# Designing a nanobody against an Enterobacteriaceae lysozyme

The target is a lysozyme from Enterobacteriaceae: MPHISSRFSSACIAFIKQWQGLSLEKYRDRQGNWVIGYGHMLTPDETLTFITPDQAEAFLLDDLNSCDMLLQNCLPELNDRFQRETLIALMFSIGHQRFYH

The starting nanobody, numbered sequentially along its chain: QVQLQESGGGLVQPGGSLRLSCAASGDISGIDIDGWYRQAPGHQRELVAVKISPDSTVYTESVKGRFTISRDNARKMVYLQMNSLKPEDTAVYYCNALYFFYARGKLELYQYWGQGTQVTVSS

A model of the two together, with the target as the first chain:
């Protein structure tokens, strides 16, 4: 399994962590979604109430990889690393402002 | 469903200018990311410009300094101002819109395309 942190710059990861903040206990956001860690949105079948810092890190990296996969599908022409990371951070941020069933 | 319609294409001399418009209509409350693509005969579609946020825009290298993407949220319009046009800019130009959301804890997207508008730059 490739190490997700090697795909993203440490500056990008640090920026997202700082922007999101850390919660080791789940909480409801303004839209009523359950959130934990560095802004990880819990799925309906995730029953977590508390996580460790290592689990928060793992959730963040999996979420960023999911954003990167979507970006590869919709904007494969965007090859500049800084531009890709900027858009990934935006995609991550935008998704937290919406709730669908 | 969101529908996108481009306008403003046409024939122009090298060094001239055109302004492309993209009208968004339908039942979506907003578009997160707006972009313009182009496709010349015998070439793959290429990204021209994408507006990532109010303060951040990405342009393909060949159009930097000549093209400007902008958005009017009140009218649901996206524009591409094209200055100092070159024969290499000849293509069908497409408007593109992306809408990101979380569904059941997973990040999803809707992607919308217009039908295209022809831009021809010739002497």
């Amino acid at each position: 399994m490739p190490h997700i942190s090697s795909r993203f710059s440490s500056a990008c990861i640090a920026f997202i962590k700082q922007w999101q903040g850390l919660s080791l206990e789940k909480y409801r956001d303004r839209q009523g979604n359950w959130v934990i860690g560095y802004g990880h949105m819990l799925t309906p079948d995730e029953t977590l109430t508390f996580i460790t810092p290592d689990q928060a890190e793992a959730f963040l990296l999996d979420d960023l990889n999911s954003c990167d996969m979507l970006l590869q599908n919709c904007l494969p022409e965007l090859n500049d690393r800084f531009q890709r990371e900027t858009l990934i951070a935006l995609m991550f941020s935008i998704g937290h402002q919406r709730f669908y069933h | 469903q969101v529908q996108l319609q481009e306008s403003g294409g046409g024939l122009v001399q090298p060094g001239g200018s055109l302004r492309l418009s993209c009208a968004a209509s339908g039942d979506i409350s907003g578009i997160d990311i707006d972009g313009w693509y182009r496709q010349a005969p015998g070439h793959q579609r290429e990204l021209v410009a994408v507006k990532i946020s109010p303060d951040s825009t990405v342009y393909t290298e060949s159009v930097k300094g000549r093209f400007t993407i902008s958005r009017d949220n009140a009218r649901k319009m996206v524009y591409l101002q094209m200055n100092s046009l070159k024969p290499e800019d000849t293509a069908v130009y497409y408007c593109n819109a992306l809408y990101f959301f979380y569904a059941r804890g997973k990040l999803e997207l809707y992607q919308y395309w217009g039908q295209g508008t022809q831009v021809t730059v010739s002497s």

Every structure and binding outcome here comes from computation rather than measurement.

## 1. Position 53

The starting nanobody is the first template, the design each variant is made from and compared with. Its S53, in CDR2, grazes target L90. What follows from S to G at position 53?

The variant is expected to be a weaker binder, and its placement on the target is uncertain. So light a contact explains little, though glycine may loosen the loop.

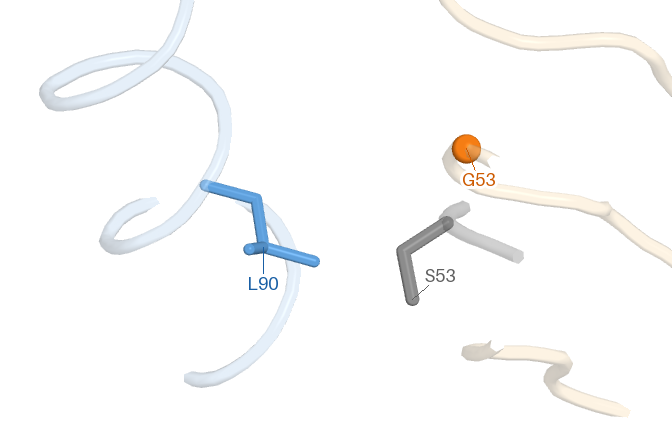
S to G at position 53 near target L90, with the old side chain gray, the new one orange and target residues blue. Each close-up shows one of several predicted models, with close polar atoms joined by dashes; some don't hold up in repeat predictions, and the text doesn't count them.

## 2. Positions 52, 58, 101 and 102

In CDR2, binder I52 touches target L87, and V58 touches target L78 and Q83. In CDR3, F101 meets target R98 and Y100, while Y102 lies against target M41, G95 and H96 and hydrogen-bonds to Y100, backbone to backbone. What do I to L at position 52, V to A at 58, F to L at 101 and Y to N at 102 do together?

A far weaker binder is expected, with no reliable binding geometry. Three side chains shrink, probably costing contact surface, but no single edit can be blamed.

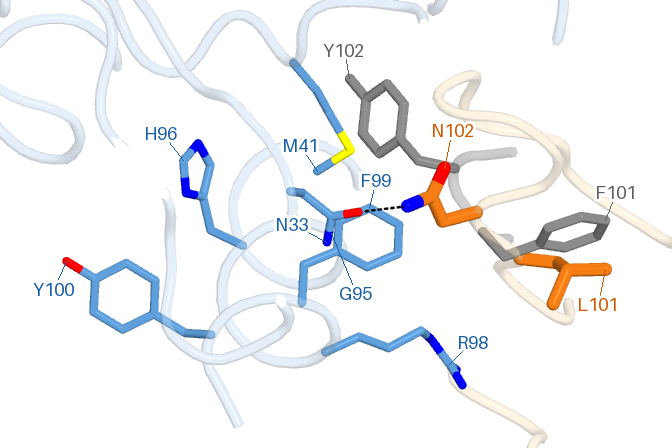
Y to N at position 102 and F to L at 101, with target M41, G95, H96, R98 and Y100.

## 3. Positions 32, 98, 99 and 103

Binder D32, in CDR1, touches target I94 and forms a salt bridge with target R98. In CDR3, L98 meets target C74, Y99 meets target R98, and A103 brushes target Y100. How does the nanobody fare with D to W at position 32, L to W at 98, Y to W at 99 and A to T at 103?

It is expected to be a much weaker binder and cannot be placed reliably. Three tryptophans may crowd the interface, and the charge pair is removed too.

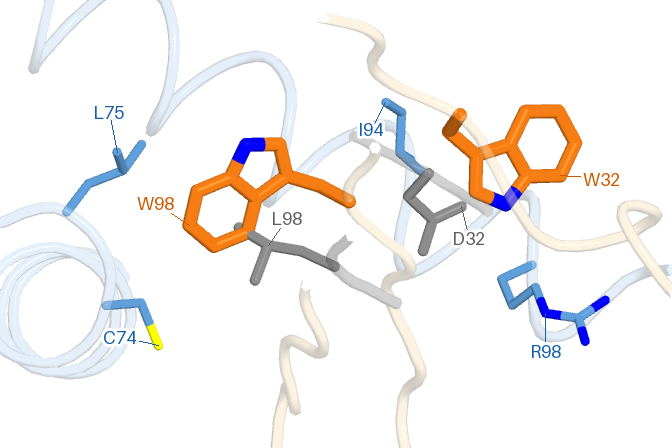
L to W at position 98 and D to W at 32, with target C74, L75, I94 and R98.

## 4. Positions 104 and 105

In CDR3, binder R104 rests against target P44, and G105 skims target M41, L42 and T43. What comes of R to I at position 104 with G to A at 105?

The variant is expected to be a comparable binder, and the template stays. I104 still meets P44, and A105 sits more snugly against the target loop. Binder V50 and I52 also gain contacts with target L75 and Q83, respectively. Why the extra contact brings no clear benefit is not evident.

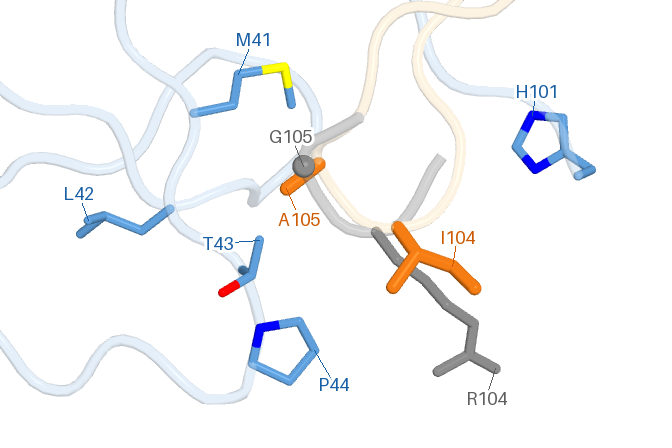
G to A at position 105 and R to I at 104, beside target M41, L42, T43 and P44.

## 5. Position 99

Binder Y99, in CDR3, leans on target R98. What is the effect of Y to S at position 99?

The expectation is a weaker binder, with no dependable pose. An aromatic ring offers arginine a broad face, which serine probably cannot replace in this template.

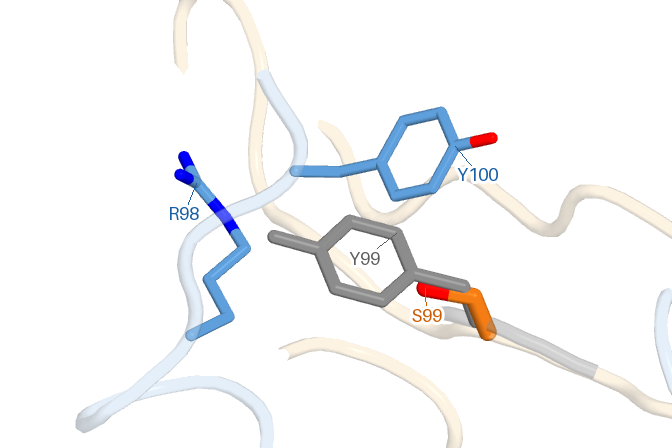
Y to S at position 99, near target R98 and Y100.

## 6. Positions 53 and 107

Binder S53 grazes target L90, while L107 in CDR3 contacts target L70 and M91. What happens with S to Y at position 53 and L to F at 107?

This variant is expected to be a weaker binder, and its docking is uncertain. One of the new rings may fit poorly here, but the pair cannot show which.

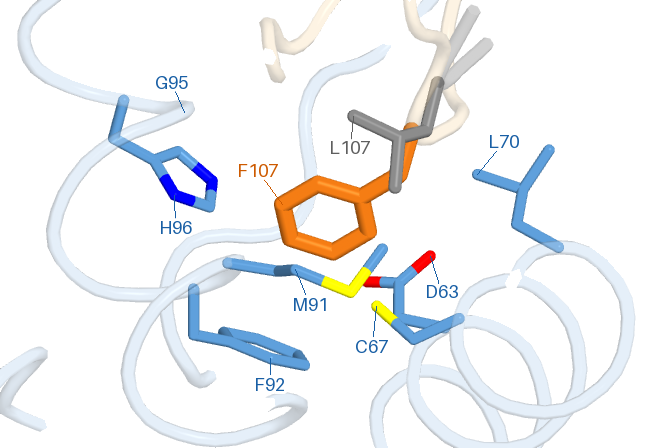
L to F at position 107, among target D63, C67, L70, M91 and F92.

## 7. Positions 56, 102, 103 and 107

Binder S56, in CDR2, lightly touches target T86. In CDR3, Y102 meets target M41, G95, H96 and the Y100 backbone, A103 brushes target Y100, and L107 contacts target L70 and M91. Where do S to Y at position 56, Y to M at 102, A to F at 103 and L to V at 107 lead?

They give what is expected to be a far weaker binder, without a settled pose. Rings replacing small residues may clash, and valine may reach too little of the target.

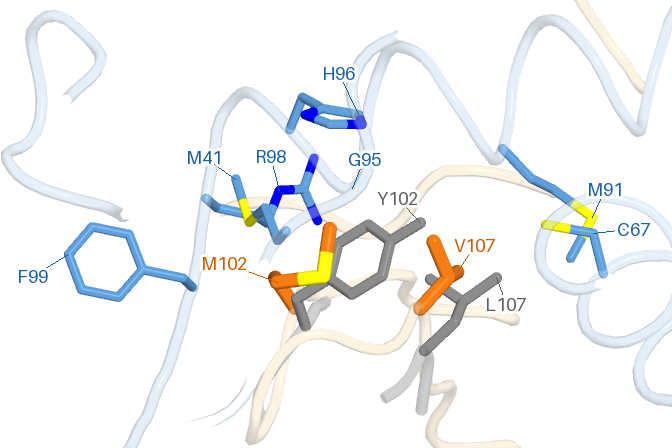
Y to M at position 102 and L to V at 107, with target M41, M91, G95 and H96.

## 8. Positions 32 and 53

Binder D32 touches target I94 and pairs with target R98, and S53 grazes target L90. What results from D to L at position 32 and S to I at 53?

A weaker binder is expected, and no trustworthy complex emerges. Both side chains become hydrophobic, but any added burial apparently fails to repay the loss of the salt bridge or the serine.

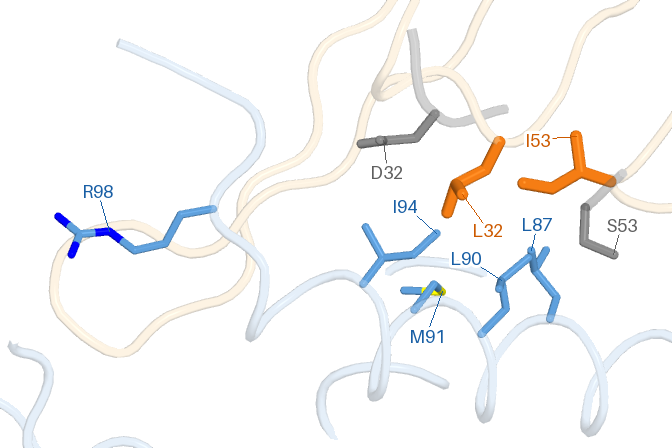
D to L at position 32 and S to I at 53, near target L90, I94 and R98.

## 9. Position 32

With binder D32 again beside target I94 and R98, what does D to M at position 32 do alone?

The variant is expected to be a weaker binder, with its position unresolved. This isolated edit suggests that the charge pair helps hold the present template in place, a job neutral methionine cannot do.

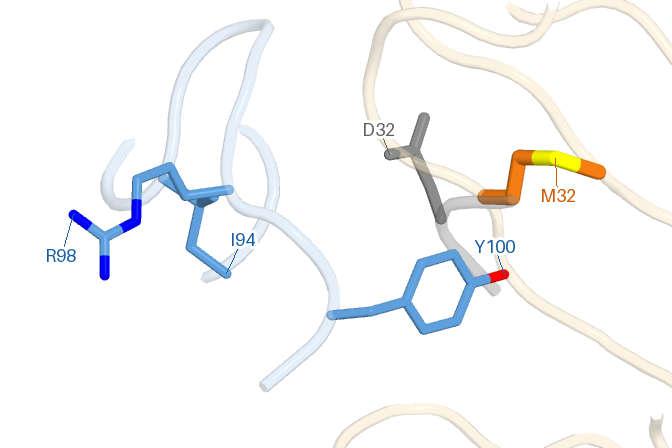
D to M at position 32, with target I94, R98 and Y100.

## 10. Positions 50 and 102

Binder V50, in CDR2, has no consistent target contact. Y102 meets target M41, G95, H96 and the Y100 backbone. What do V to I at position 50 and Y to R at 102 bring?

The variant is expected to be a stronger binder and becomes the template. I50 reaches target L75. R102 gives up H96, keeps the other contacts and adds a hydrogen bond to the target G95 backbone. Isoleucine extends the hydrophobic surface, and arginine is a long hydrogen-bond donor suited to backbone carbonyls, so either edit could contribute.

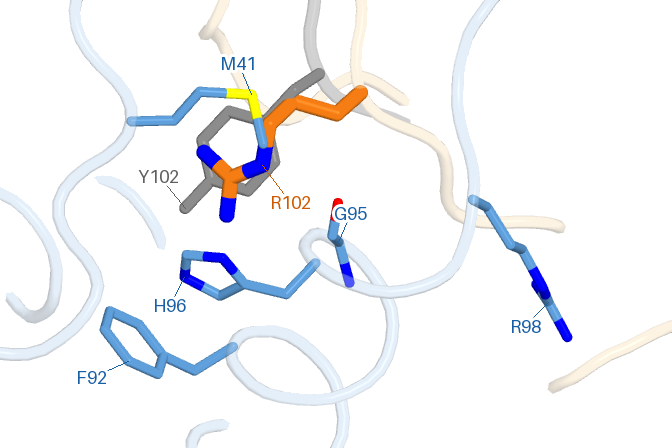
Y to R at position 102, near target M41, G95 and H96.

## 11. Position 56

In the new template, binder S56 just reaches target Q83. How does S to F at position 56 turn out?

A much weaker binder is expected, with no credible placement. A rigid ring may be hard to fit against this target helix, consistent with the earlier variant carrying tyrosine here.

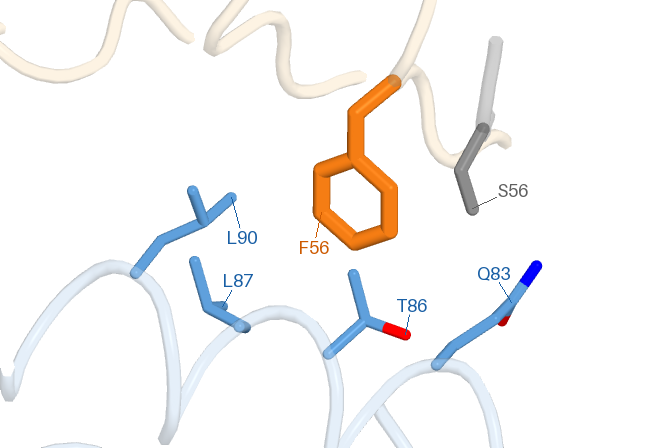
S to F at position 56, facing target Q83, T86, L87 and L90.

## 12. Positions 101 and 109

In CDR3, binder F101 lies against target Y100, and L109 against target L70 and C74. What follows from F to L at position 101 and L to F at 109?

The variant is expected to be a far weaker binder, and its pose is unreliable. Losing the aromatic contact at 101 or crowding the target helix at 109 could each be responsible.

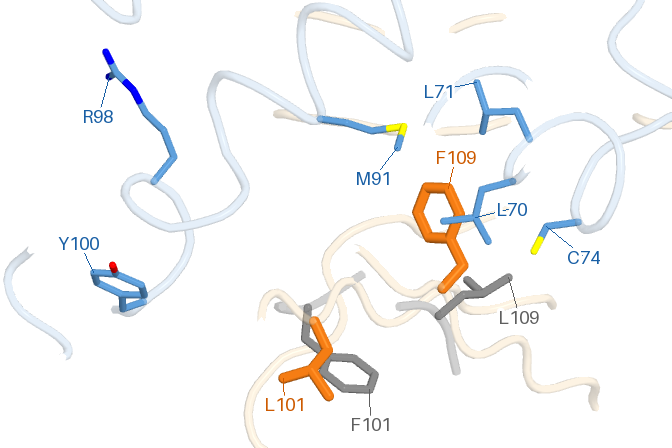
L to F at position 109 and F to L at 101, with target L70, C74 and Y100.

## 13. Positions 32 and 56

Binder D32 still touches target I94 and pairs with target R98, while S56 brushes target Q83. What about D to S at position 32 with S to T at 56?

This is expected to be a weaker binder. T56 gains target T86, but S32 holds no lasting contact and the pose moves. Binder Y99 loses target R98, and binder F100 loses target L70 and its backbone hydrogen bond to R98. The salt bridge may have steadied these neighbors, with too little gained to replace it.

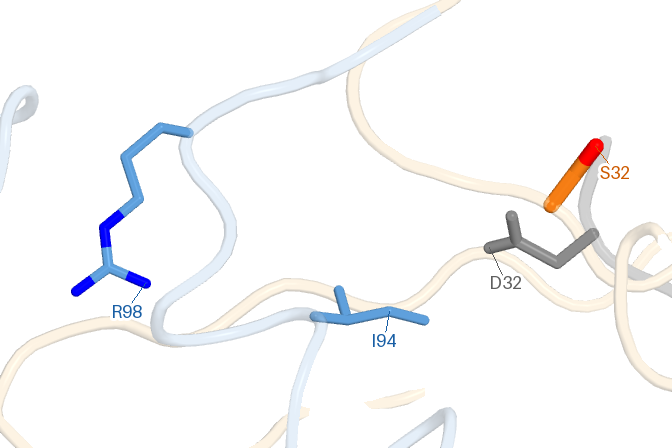
D to S at position 32, beside target I94 and R98.

## 14. Positions 32, 56, 100 and 104

Binder D32 meets target I94 and R98, S56 brushes target Q83, and R104 skims target T43 and P44. F100, in CDR3, contacts target L70 and M91, and its backbone hydrogen-bonds to target R98. What comes of D to V at position 32, S to K at 56, F to L at 100 and R to H at 104?

The expected result is a far weaker binder that cannot be docked with confidence. Shrinking F100 while removing the salt bridge may be costly, though the edits cannot be separated.

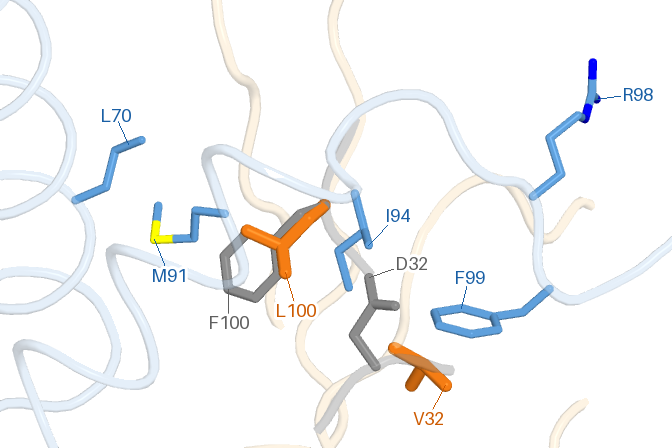
F to L at position 100 and D to V at 32, with target L70, M91, I94 and R98.

## 15. Position 98

Binder L98, in CDR3, now sits against target L75. What does L to D at position 98 do?

The variant is expected to be a much weaker binder, with no well-defined pose. Aspartate probably loses the hydrophobic contact and places a charge against a nonpolar surface.

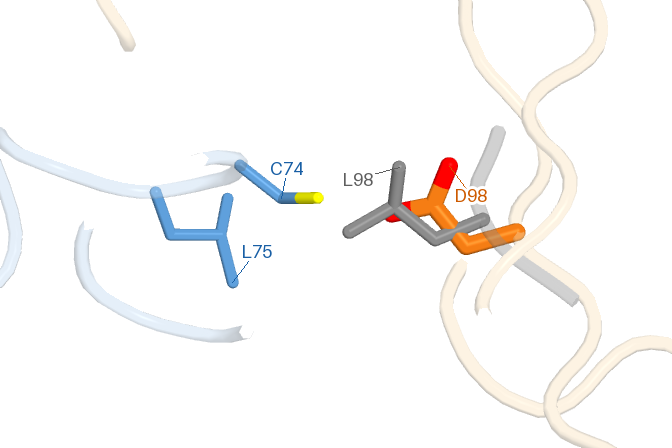
L to D at position 98, near target C74 and L75.

## 16. Positions 32, 52, 102 and 104

Binder D32 meets target I94 and R98, I52 contacts target Q83 and L87, and R104 skims target T43 and P44. R102 touches target M41 and hydrogen-bonds to the target backbone at G95 and Y100. How do D to E at position 32, I to L at 52, R to S at 102 and R to L at 104 combine?

A far weaker binder is expected, its placement in doubt. Serine lacks arginine's reach, a plausible cause, although the other edits may also disturb the fit.

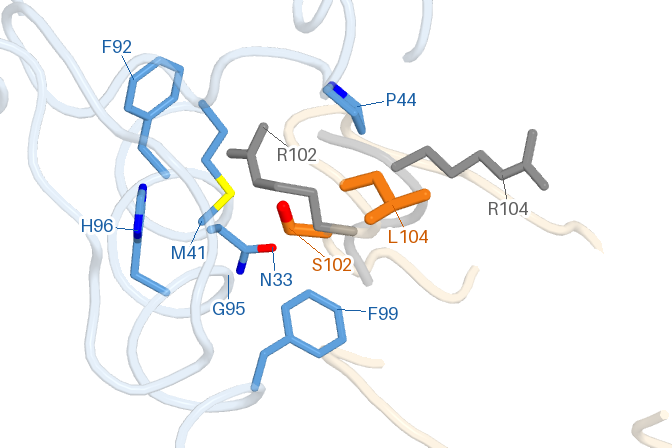
R to S at position 102 and R to L at 104, with target M41, P44 and G95.

## 17. Position 107

Binder L107 contacts target L70 and M91. What is the effect of L to F at position 107?

The variant is expected to be a stronger binder and takes over as the template. F107 lies against target D63, C67 and F92. Binder R102 gains a hydrogen bond to the target G39 backbone, while binder F100 loses target L70. The ring seems to fill space that leucine could not. Its different outcome in variant 6 may reflect the accompanying tyrosine at 53 or the older template.

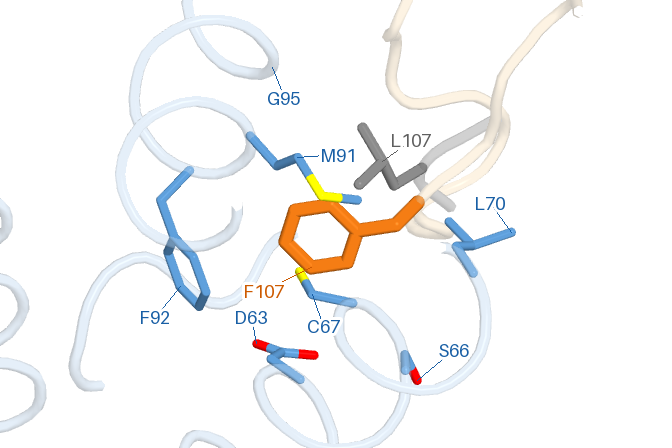
L to F at position 107, with target D63, C67, L70, M91 and F92.

## 18. Positions 32, 56, 108 and 109

Binder D32 meets target I94 and R98, and S56 now lacks a consistent contact. In CDR3, E108 grazes target L70, and L109 contacts target L70 and C74. What happens with D to I at position 32, S to L at 56, E to G at 108 and L to A at 109?

The variant is expected to be a stronger binder, making it the next template. L56 nestles against target F82, Q83 and T86. A109 keeps L70, and G108 still grazes it. I32 has no lasting contact, but binder I31 gains target L90 and I94, and framework Y37 gains target E77. Binder F107 loses target F92. The new hydrophobic contacts may make up for the salt bridge, though no edit can be credited alone.

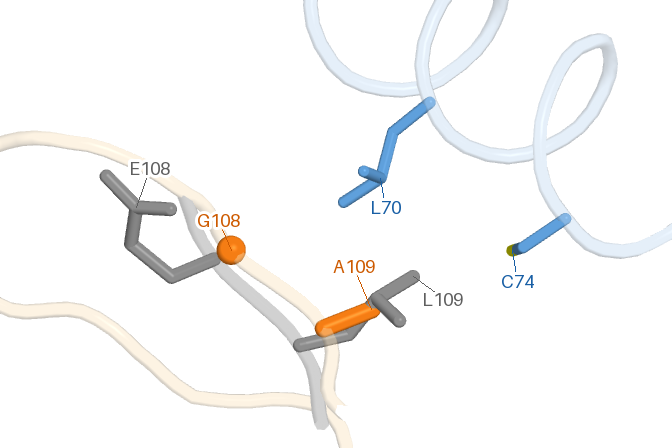
L to A at position 109 and E to G at 108, near target L70 and C74.

## 19. Positions 107 and 108

Binder F107 now contacts target D63, C67 and M91, and G108 grazes target L70. What do F to M at position 107 and G to A at 108 produce?

A weaker binder is expected, so the template stands. M107 meets target L70, M91 and I94, leaving D63 and C67, while A108 only brushes L70. Binder R102 loses its bond to target G39. That bond arrived with F107, suggesting that the ring helps position the loop, although losing glycine may matter too.

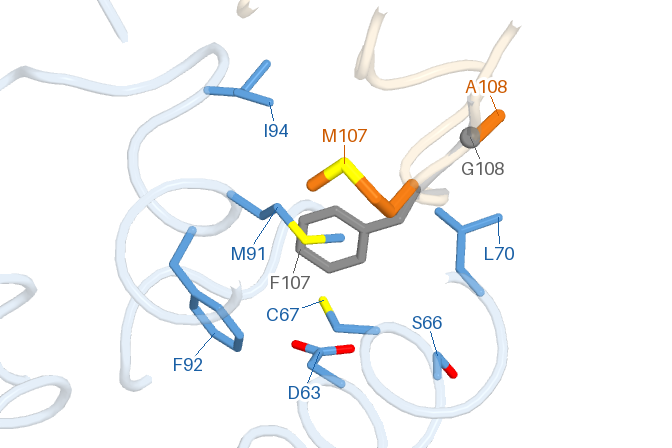
F to M at position 107 and G to A at 108, with target D63, C67, L70, M91 and I94.

## The final design and what the target wants

Variant 18 is the best overall and retains the edits of variants 10 and 17. It is expected to be a far stronger binder than the starting nanobody, and its interface is predicted with confidence.

Its sequence is: QVQLQESGGGLVQPGGSLRLSCAASGDISGIIIDGWYRQAPGHQRELVAIKISPDLTVYTESVKGRFTISRDNARKMVYLQMNSLKPEDTAVYYCNALYFFRARGKFGAYQYWGQGTQVTVSS

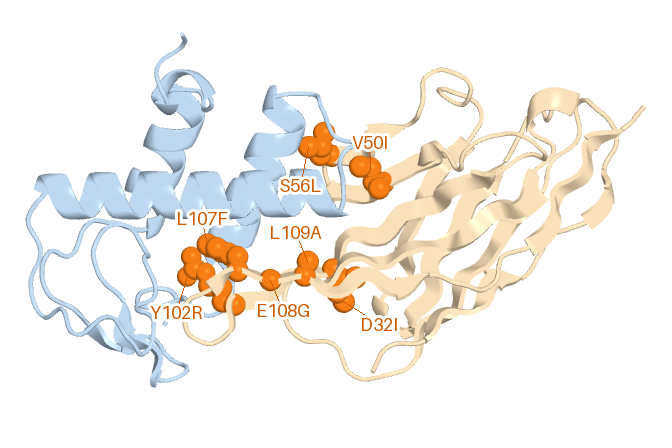
The final complex, with the target pale blue, the binder pale orange and side chains that differ from the start as orange spheres.

The predictions favor broad hydrophobic coverage of the target's helices and adjoining loops. In CDR3, that means a nonpolar residue such as L98 against target C74 and L75, aromatic F100 against target L70, L71, C74, L87 and M91, and aromatic F107 against target D63, C67 and M91. Of these, F107 has a predicted gain from an isolated edit behind it. A long hydrogen-bond donor appears to suit binder position 102, where arginine reaches the target G39 backbone and touches M41 and I94.

Aliphatic side chains are favored across the other loops. Binder I50 and I52 together cover target L75, L78 and L87, while L56 meets target F82, Q83 and T86, and V58 also touches Q83. Binder I31 and I33 cover target L87, L90 and I94. Around the edges, framework Y37 and L47 meet target E77, binder R104 meets target P44, and alanine appears sufficient at 109.

The predictions argue against aspartate at binder position 98, an aromatic ring at 56, and small replacements at 53 or 99, the last two tested only in the starting design. Every variant that shrank F100 or F101, or put a short polar residue at 102, also fared far worse, though always alongside other edits. The salt bridge from binder D32 to target R98 appears worth keeping unless new contacts make up for its loss.